Ranking antibody Fv variants against a DUF3006 domain-containing protein

The starting design is an antibody Fv that sits across a helix and the adjoining loop and strand of its target, a DUF3006 domain-containing protein from Methanobacteriales. All structures and changes in binding here come from a computer model, and none is measured.

Target: MLYDMRLPPGITHTTMAEIIDEYKVELIQTDDGPVLRGELEELERARERILESIRKRIEELENPGSMEK

Starting design: VH: QVQLVQSGAEVKKPGASVKVSCKAFGYTFTKSGLHWVRQAPGQGLEWVGWISPRNGSDNYAQKFQGRVTMTRDTSISTAYMELSRLRSDDTAVYYCARFYRHDPPGNIWGQGTMVTVSS VL: DIQMTQSPSSVSASVGDRVTIACRASESILDSLNWYQQRPGKAPQLLIYAASTLQSGVPSRFSGSGSGTDFTLTINSLQPEDFATYYCQQAFYRPWTFGGGTKLEIK

Modelled complex:
């Protein structure tokens, strides 16, 4: 069964491209903005990956040069 | 360094199958999708399909549906593309590619595998 | 599927010239467009991603512009190593789709 997931705020175009490359999900444009469409488990993993990317970006902005690999 | 190393050239007769391998080095194999792109002699680039090394999810271009199978073996960081019922217009160089991303950065292509289908 | 139309199919130019290559998508891909260079006998190499961002190590004489459906690759002051074939590509939606290529030949 396919679900639609709204994108969290703060996602970059680069991160979106990575998500579409890593997960079996599709970007769908809607009247209320873009969503990711896919199976629930793929969307849940994609969401976790997106949030990880956002968290790392926030850490970089707050502590330049201290980000660990 | 990040590399994709492909298996050697193949010569096949029409109706046969070919399986091309693509071994990844220097990055986390399961974190990036892997794409297959072919190029017939003197022609442009044509996308064949994609596989997720994480879980084996795949997506193929419509013209290859039913003839192509993409698989991977995560224990040896290797992806495979098998194309069946070969015909002369399948003669091409077949590339595997990792699309550009941040970790590590860089768009990486294998060296290409020439598949020749001759009657 | 998104069709990518690339023009011209070939261009002859001299070292030092400025060359512009166009790419049009059949529907909006926002800025999700890549440009590749392919030298004879070699795999393609990424030049530009996200329409206008230069890949690390690419000379500044290359530039990209556009958004939506219309995109342009510009090469300023051509060098001998720039004579190659250039492809645009959208990689945002599966299937990936490439333009037909532009062969840049020495005049």
């Amino acid at each position: 069964m396919l679900y639609d997931m709204r994108l969290p705020p703060g996602i970059t175009h680069t991160t979106m491209a990575e998500i579409i490359d890593e997960y079996k999900v599709e970007l769908i444009q809607t009247d209320d903005g873009p969503v990711l469409r896919g199976e629930l488990e793929e969307l849940e993993r994609a969401r976790e990956r997106i949030l990880e990317s956002i968290r790392k970006r926030i850490e970089e902005l707050e502590n330049p040069g201290s980000m660990e690999k | 360094q990040v590399q994709l190393v492909q298996s050697g050239a193949e010569v096949k007769k029409p109706g046969a199958s070919v399986k091309v391998s693509c071994k990844a080095f220097g990055y986390t194999f399961t974190k990036s999708g892997l794409h297959w792109v072919r190029q017939a002699p003197g022609q442009g680039l044509e996308w064949v399909g994609w596989i997720s090394p994480r879980n084996g999810s795949d997506n193929y271009a419509q013209k290859f549906q039913g003839r192509v199978t993409m698989t991977r073996d995560t224990s040896i960081s290797t992806a495979y593309m098998e194309l069946s019922r070969l015909r002369s217009d399948d003669t091409a160089v077949y590339y595997c590619a990792r699309f550009y991303r941040h970790d590590p950065p860089g768009n990486i292509w294998g060296q290409g595998t020439m598949v020749t289908v001759s009657s | 599927d998104i069709q990518m139309t690339q023009s011209p199919s070939s261009v002859s130019a001299s070292v030092g010239d400025r060359v512009t290559i166009a790419c049009r998508a059949s529907e909006s891909i926002l800025d999700s467009l890549n440009w590749y260079q392919q030298r004879p006998g070699k795999a393609p190499q990424l030049l530009i991603y996200a329409a206008s961002t230069l890949q690390s190590g690419v000379p500044s004489r290359f530039s990209g512009s556009g958004s939506g459906t219309d995109f342009t690759l510009t090469i300023n002051s051509l060098q001998p190593e720039d004579f190659a074939t250039y492809y645009c590509q959208q990689a945002f939606y599966r299937p990936w789709t490439f333009g037909g290529g532009t062969k840049l030949e020495i005049k």

Numbering is sequential along each chain. Binder residues are marked VH or VL, and the others are the target's.

Target Asp21 is central, hydrogen bonding with VH His35, the backbone of VH Gly33 and, through its own backbone, VH Trp50. CDR-H2 reaches Tyr23, Lys24 and Glu42, while CDR-H3 lies over Thr14 and Glu18. VL meets His13, Leu27 and the backbone between Ile20 and Val25. This design is the initial running best, against which variants are compared until one replaces it.

The first variant swaps VH Lys31 to Asp, and it ranks lower. The CDR-H1 lysine only grazes Glu22, and the aspartate cannot be placed reliably. Reversing a charge near a glutamate may be unfavorable, but that is an inference.

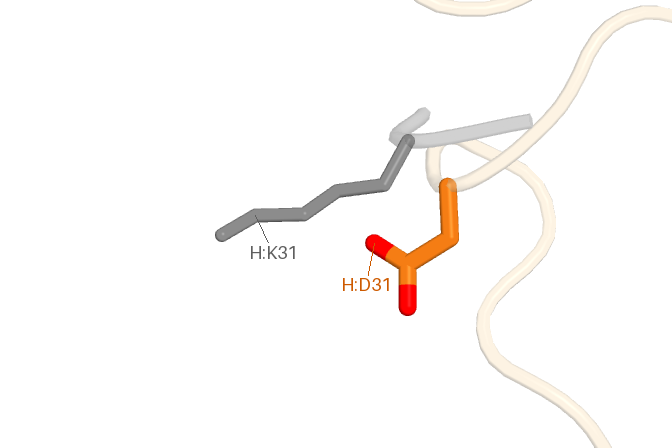
VH Lys31 to Asp, with the old side chain gray and the new one orange; target residues, blue in close-ups, are too distant to appear here. Throughout, dashed lines are the polar contacts of just the one model drawn; the discussion ignores those that don't recur across predictions.

Changing VL Asp31 to Gln is predicted to be tolerated, with no real gain. Both side chains lie against His13 and hydrogen bond to it, so this CDR-L1 contact seems not to require a negative charge. VH Tyr100 also picks up contact with Ala17. The running best is unchanged.

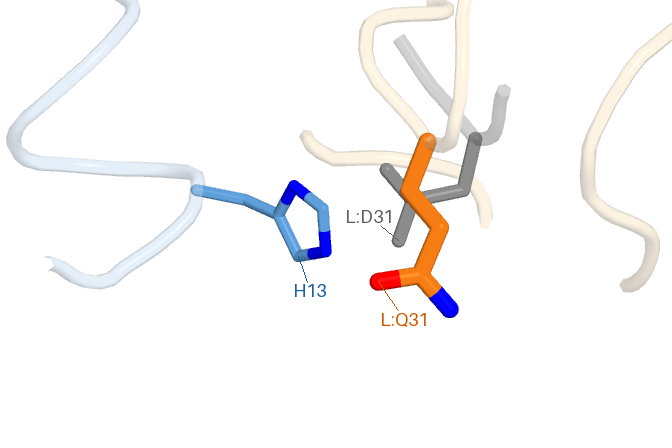
VL Asp31 to Gln beside target His13.

With VH His35 to Tyr and VH Trp50 to Lys together, the design is far less likely to bind, by the model. Both original residues hydrogen bond to Asp21, and the tryptophan also covers Tyr23 and Lys24. Neither replacement has a dependable modelled position. Disruption around Asp21 is plausible, though the blame cannot be divided.

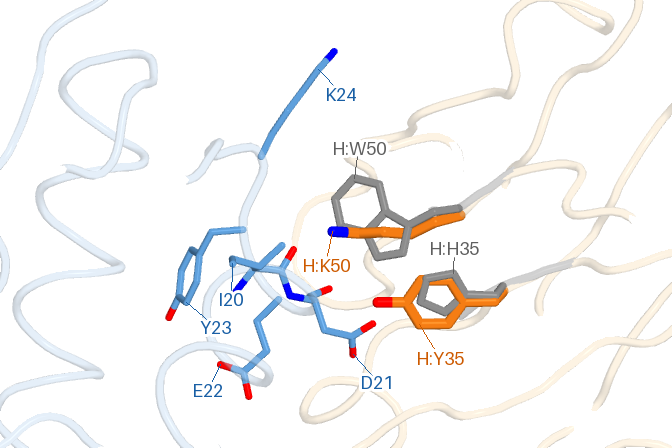
VH His35 to Tyr and VH Trp50 to Lys, laid onto the earlier pose, with target Ile20 through Lys24.

VH Arg101 to Leu, in CDR-H3, is expected to hurt. The arginine rests against Glu18, an acidic neighbor that a hydrophobic leucine may suit poorly. The variant's geometry is too uncertain to show what actually changes.

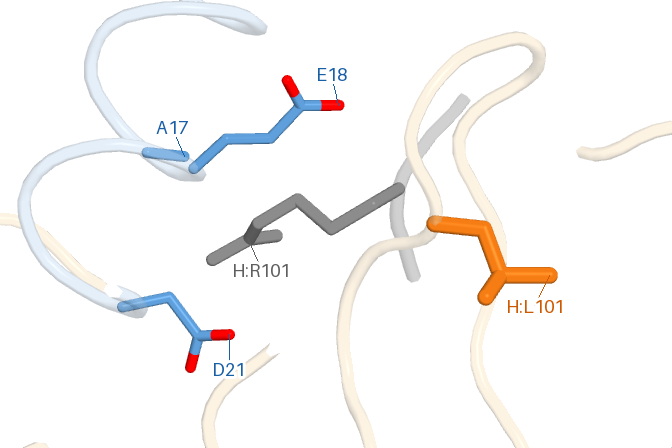
VH Arg101 to Leu with target Ala17, Glu18 and Asp21.

Swapping VH Arg54 to Tyr ranks lower. This CDR-H2 arginine lies against Tyr23 and forms a salt bridge with Glu42, although it also approaches the like-charged Arg45. The tyrosine's placement is unclear, but a neutral ring cannot keep the salt bridge, which may explain the loss.

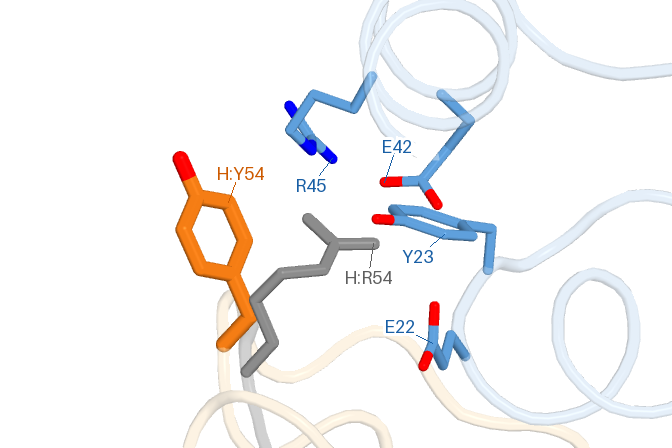
VH Arg54 to Tyr among target Glu22, Tyr23, Glu42 and Arg45.

VH His102 to Arg is predicted to be advantageous and becomes the running best. The CDR-H3 histidine touches Thr14 and Glu18, with a backbone hydrogen bond to the latter. Arginine keeps that bond and the Thr14 contact, and now meets Glu18 through a salt bridge. A long, reliably positive side chain probably suits this acidic face of the helix.

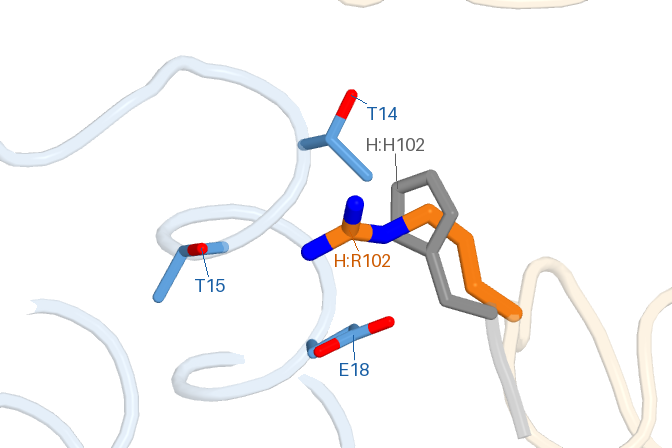
VH His102 to Arg with target Thr14, Thr15 and Glu18.

On that background, VH Ser32 to Phe makes binding less likely, by the model. Either residue only brushes Asp21, so the ring adds little interface. Meanwhile the Glu18 salt bridge passes from VH Arg102 to VH Arg101, suggesting that bulk in CDR-H1 disturbs the neighboring CDR-H3.

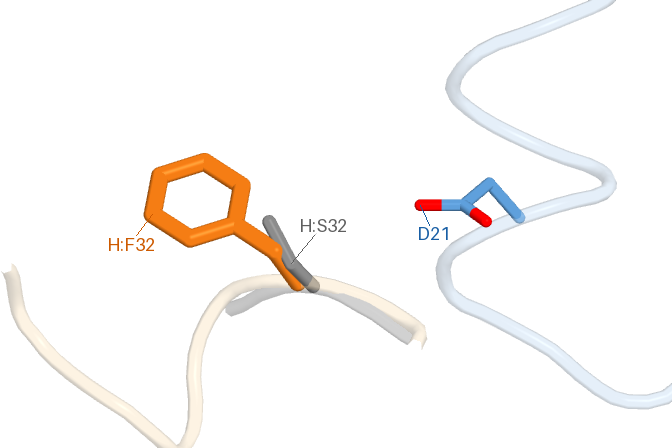
VH Ser32 to Phe near target Asp21.

The variant with VH Ser57 to Asp ranks about level and is not kept. Aspartate preserves this CDR-H2 position's contact with Lys24 but brings a negative charge near Glu42. Elsewhere, VH Arg102 loses its Glu18 salt bridge, VL Tyr93 leaves Leu27, and VL Arg94 loses its bond to the Tyr23 backbone. The contacts do not explain why this costs so little.

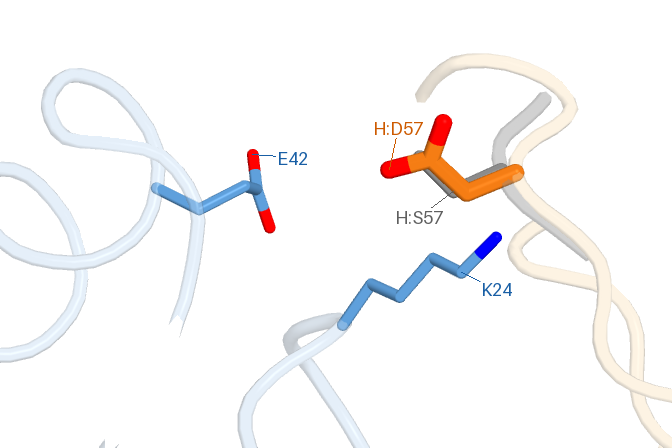
VH Ser57 to Asp with target Lys24 and Glu42.

Two CDR-L3 swaps, VL Tyr93 to Lys and VL Trp96 to Lys, together rank higher, and both are carried forward. The first trades contact with Leu27 for packing and a salt bridge at Glu26. The second turns a marginal contact with Asp21 into a salt bridge. VL Arg94 gives up its bond to the Val25 backbone. Better charge pairing is the likely benefit, but neither lysine is tested alone.

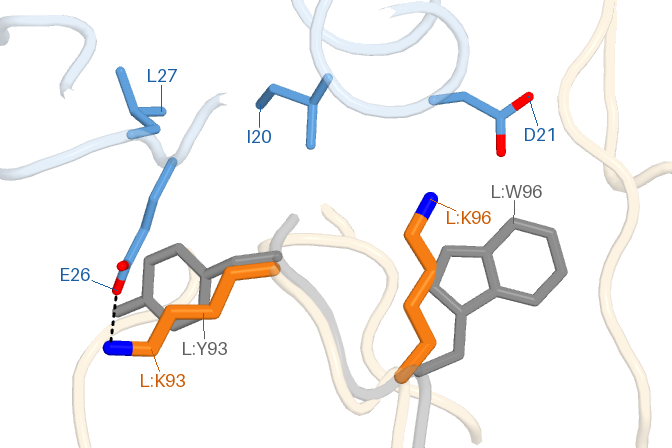
VL Tyr93 to Lys and VL Trp96 to Lys with target Ile20, Asp21, Glu26 and Leu27.

Combining VH Ser32 to Tyr with VL Asp31 to Ser is predicted to be damaging. The tyrosine merely skims Glu22, as its predecessor does Asp21, and the VL serine touches His13 without the hydrogen bond. VH Tyr100 gains contact with Glu18, but VH Gly33 loses its bond to Asp21. VH Arg101, which in the running best pairs with Glu22 near Arg49, loses both that bridge and the like-charge approach. Either swap could be responsible.

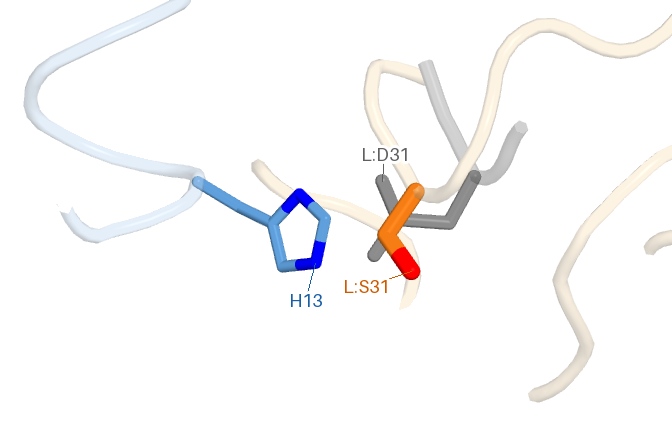
VL Asp31 to Ser next to target His13.

VH Arg101 to Gly plus VL Arg94 to Asn is predicted to be tolerated, leaving the running best in place. Neither new residue holds a target contact, whereas the VH arginine engages Glu18 and Glu22 and the VL arginine bonds to the backbone of Ile20 and Tyr23. VH Arg102 also leaves Thr14, and VL Lys96 loses its salt bridge. Possibly in compensation, VH Tyr100 settles against Ala17, Glu18 and Asp21, and a positive charge near Arg49 is gone.

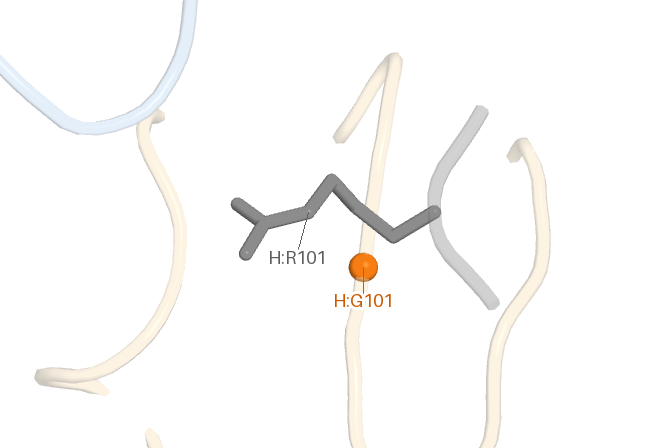
VH Arg101 to Gly, with the old binder laid onto the new pose and no target residue near enough to draw.

Pairing VH Arg54 to Lys with VH Arg102 to Gly ranks far lower. Lysine keeps the charge but holds neither Tyr23 nor Glu42, and glycine gives up Thr14. The salt bridges from VH Arg101 to Glu22 and VL Lys96 to Asp21 also disappear, while VH Tyr100 gains contact with Asp21. Two loops seem to loosen at once, and their shares of the loss are unknown.

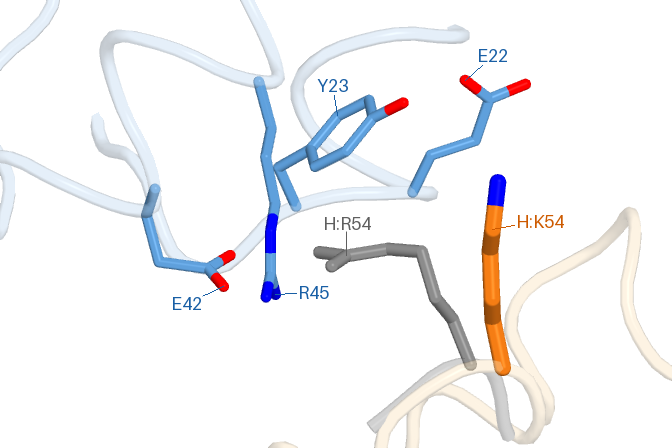
VH Arg54 to Lys with target Glu22, Tyr23, Glu42 and Arg45.

VH Arg102 to Phe, on its own, is expected to hurt badly. In the running best's model, the arginine's only steady contact is Thr14. Phenylalanine keeps it and adds packing and a backbone hydrogen bond at Glu18, so the contacts do not account for the drop. Losing a positive charge beside an acidic surface might.

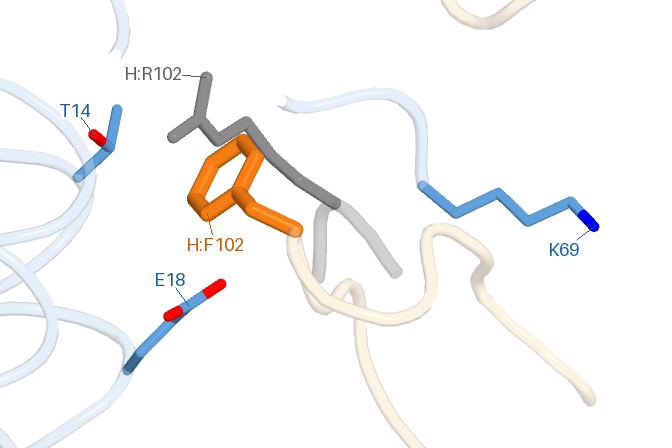
VH Arg102 to Phe with target Thr14, Glu18 and Lys69.

With VL Ser32 to Phe, the design is more likely to bind, by the model, and takes over as the running best. The CDR-L1 serine has no lasting contact, whereas the ring lies against His13, Met16, Ala17, Ile20 and Leu27. Covering this largely hydrophobic patch between helix and strand probably supplies the gain. VL Ala50 also reaches His13, and VH Arg102 hydrogen bonds to Thr15 while coming close to Arg49.

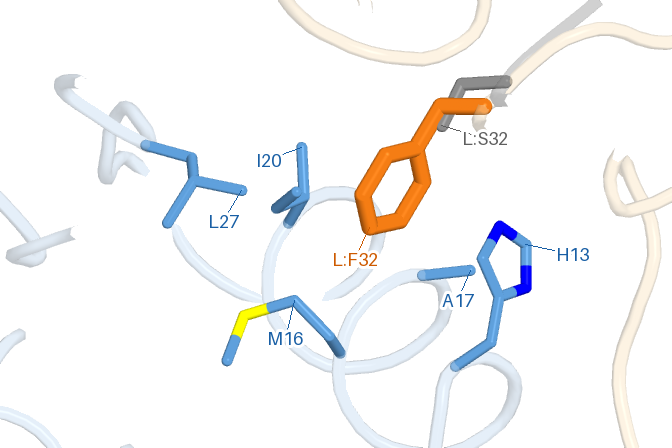
VL Ser32 to Phe with target His13, Met16, Ala17, Ile20 and Leu27.

VH Ser32 to Met ranks lower. Neither residue steadily engages the target, so direct contacts offer no explanation. Taken with the phenylalanine and tyrosine variants here, the result suggests that this position has little room for bulk.

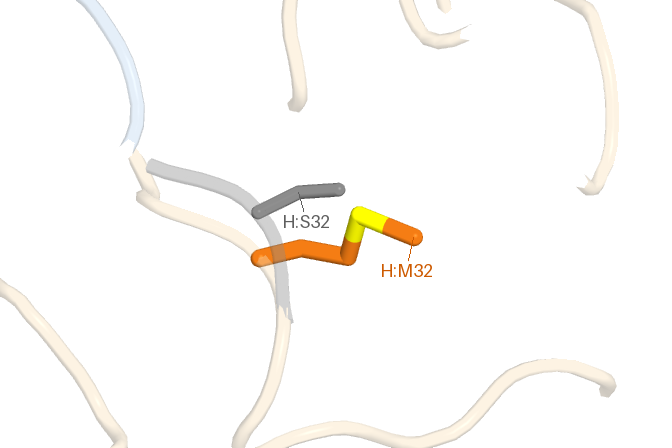
VH Ser32 to Met, with no target residue within drawing range.

A variant carrying VH His35 to Leu and VH Arg102 to Thr is predicted to be severely damaging. Leucine cannot make the histidine's hydrogen bond to Asp21. Threonine scarcely reaches Glu18, replacing an arginine that now touches Thr14, bonds to Thr15 and holds Glu18 by packing, a backbone hydrogen bond and a salt bridge. Both losses plausibly matter.

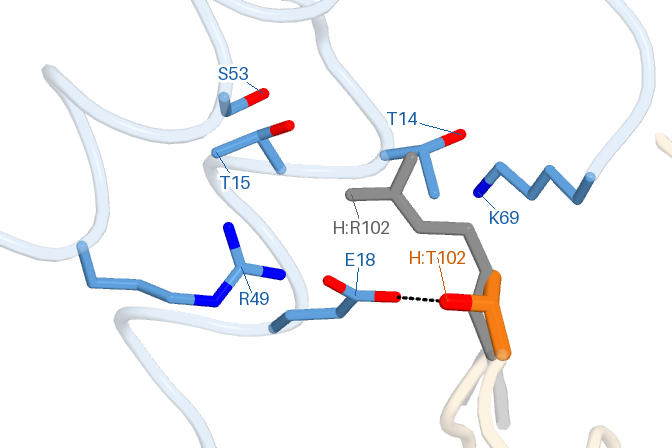
VH Arg102 to Thr with target residues including Thr14, Thr15, Glu18 and Arg49.

Making VH Tyr100 to His alongside VH Arg101 to Lys leaves the ranking about the same, and neither is kept. Histidine drops the tyrosine's contact with Thr14. Lysine mimics arginine, resting on Glu18 and pairing with Glu22 near Arg49. VL Arg94 loses a bond to the Asp21 backbone. These CDR-H3 positions appear to allow some latitude.

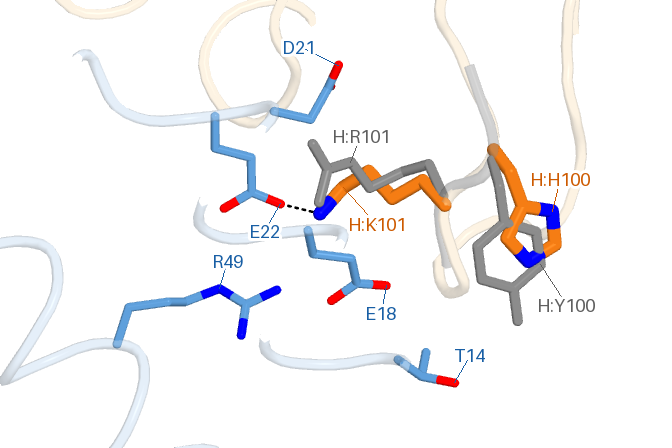
VH Tyr100 to His and VH Arg101 to Lys with target Thr14, Glu18, Asp21, Glu22 and Arg49.

The best design overall carries VH His102 to Arg, VL Ser32 to Phe, VL Tyr93 to Lys and VL Trp96 to Lys. It ranks far higher than the start, with moderate confidence in its predicted interface.

Final design: VH: QVQLVQSGAEVKKPGASVKVSCKAFGYTFTKSGLHWVRQAPGQGLEWVGWISPRNGSDNYAQKFQGRVTMTRDTSISTAYMELSRLRSDDTAVYYCARFYRRDPPGNIWGQGTMVTVSS VL: DIQMTQSPSSVSASVGDRVTIACRASESILDFLNWYQQRPGKAPQLLIYAASTLQSGVPSRFSGSGSGTDFTLTINSLQPEDFATYYCQQAFKRPKTFGGGTKLEIK

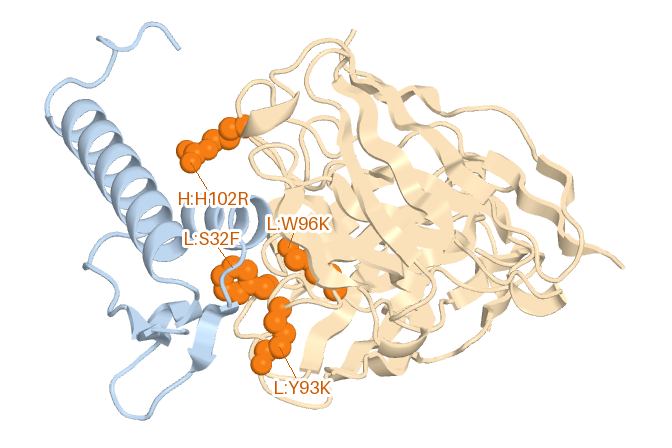
The whole final complex, with the target pale blue, the binder pale orange and side chains that differ from the start as orange spheres.

The predictions favor a binder that meets this target's acidic residues with long, positive side chains. The clearest case is VH Arg102 beside Glu18, which outranks histidine and far outranks phenylalanine. VL Lys93 and VL Lys96 are favored as a pair facing Glu26 and Asp21, and VH Arg54 is worth keeping at Glu42. The model also favors an aromatic ring at VL position 32, over the patch around Met16, Ile20 and Leu27, and intact hydrogen bonding to Asp21 from VH Gly33, VH His35 and VH Trp50, though the evidence there comes from paired swaps.

There is more predicted freedom at VL position 31, where glutamine keeps the His13 hydrogen bond, at VH position 57 and, in the combinations tried, at VH positions 100 and 101 and VL position 94. The predictions argue against bulk at VH position 32, aspartate at VH position 31, leucine at VH position 101 and, especially, giving up VH Arg102.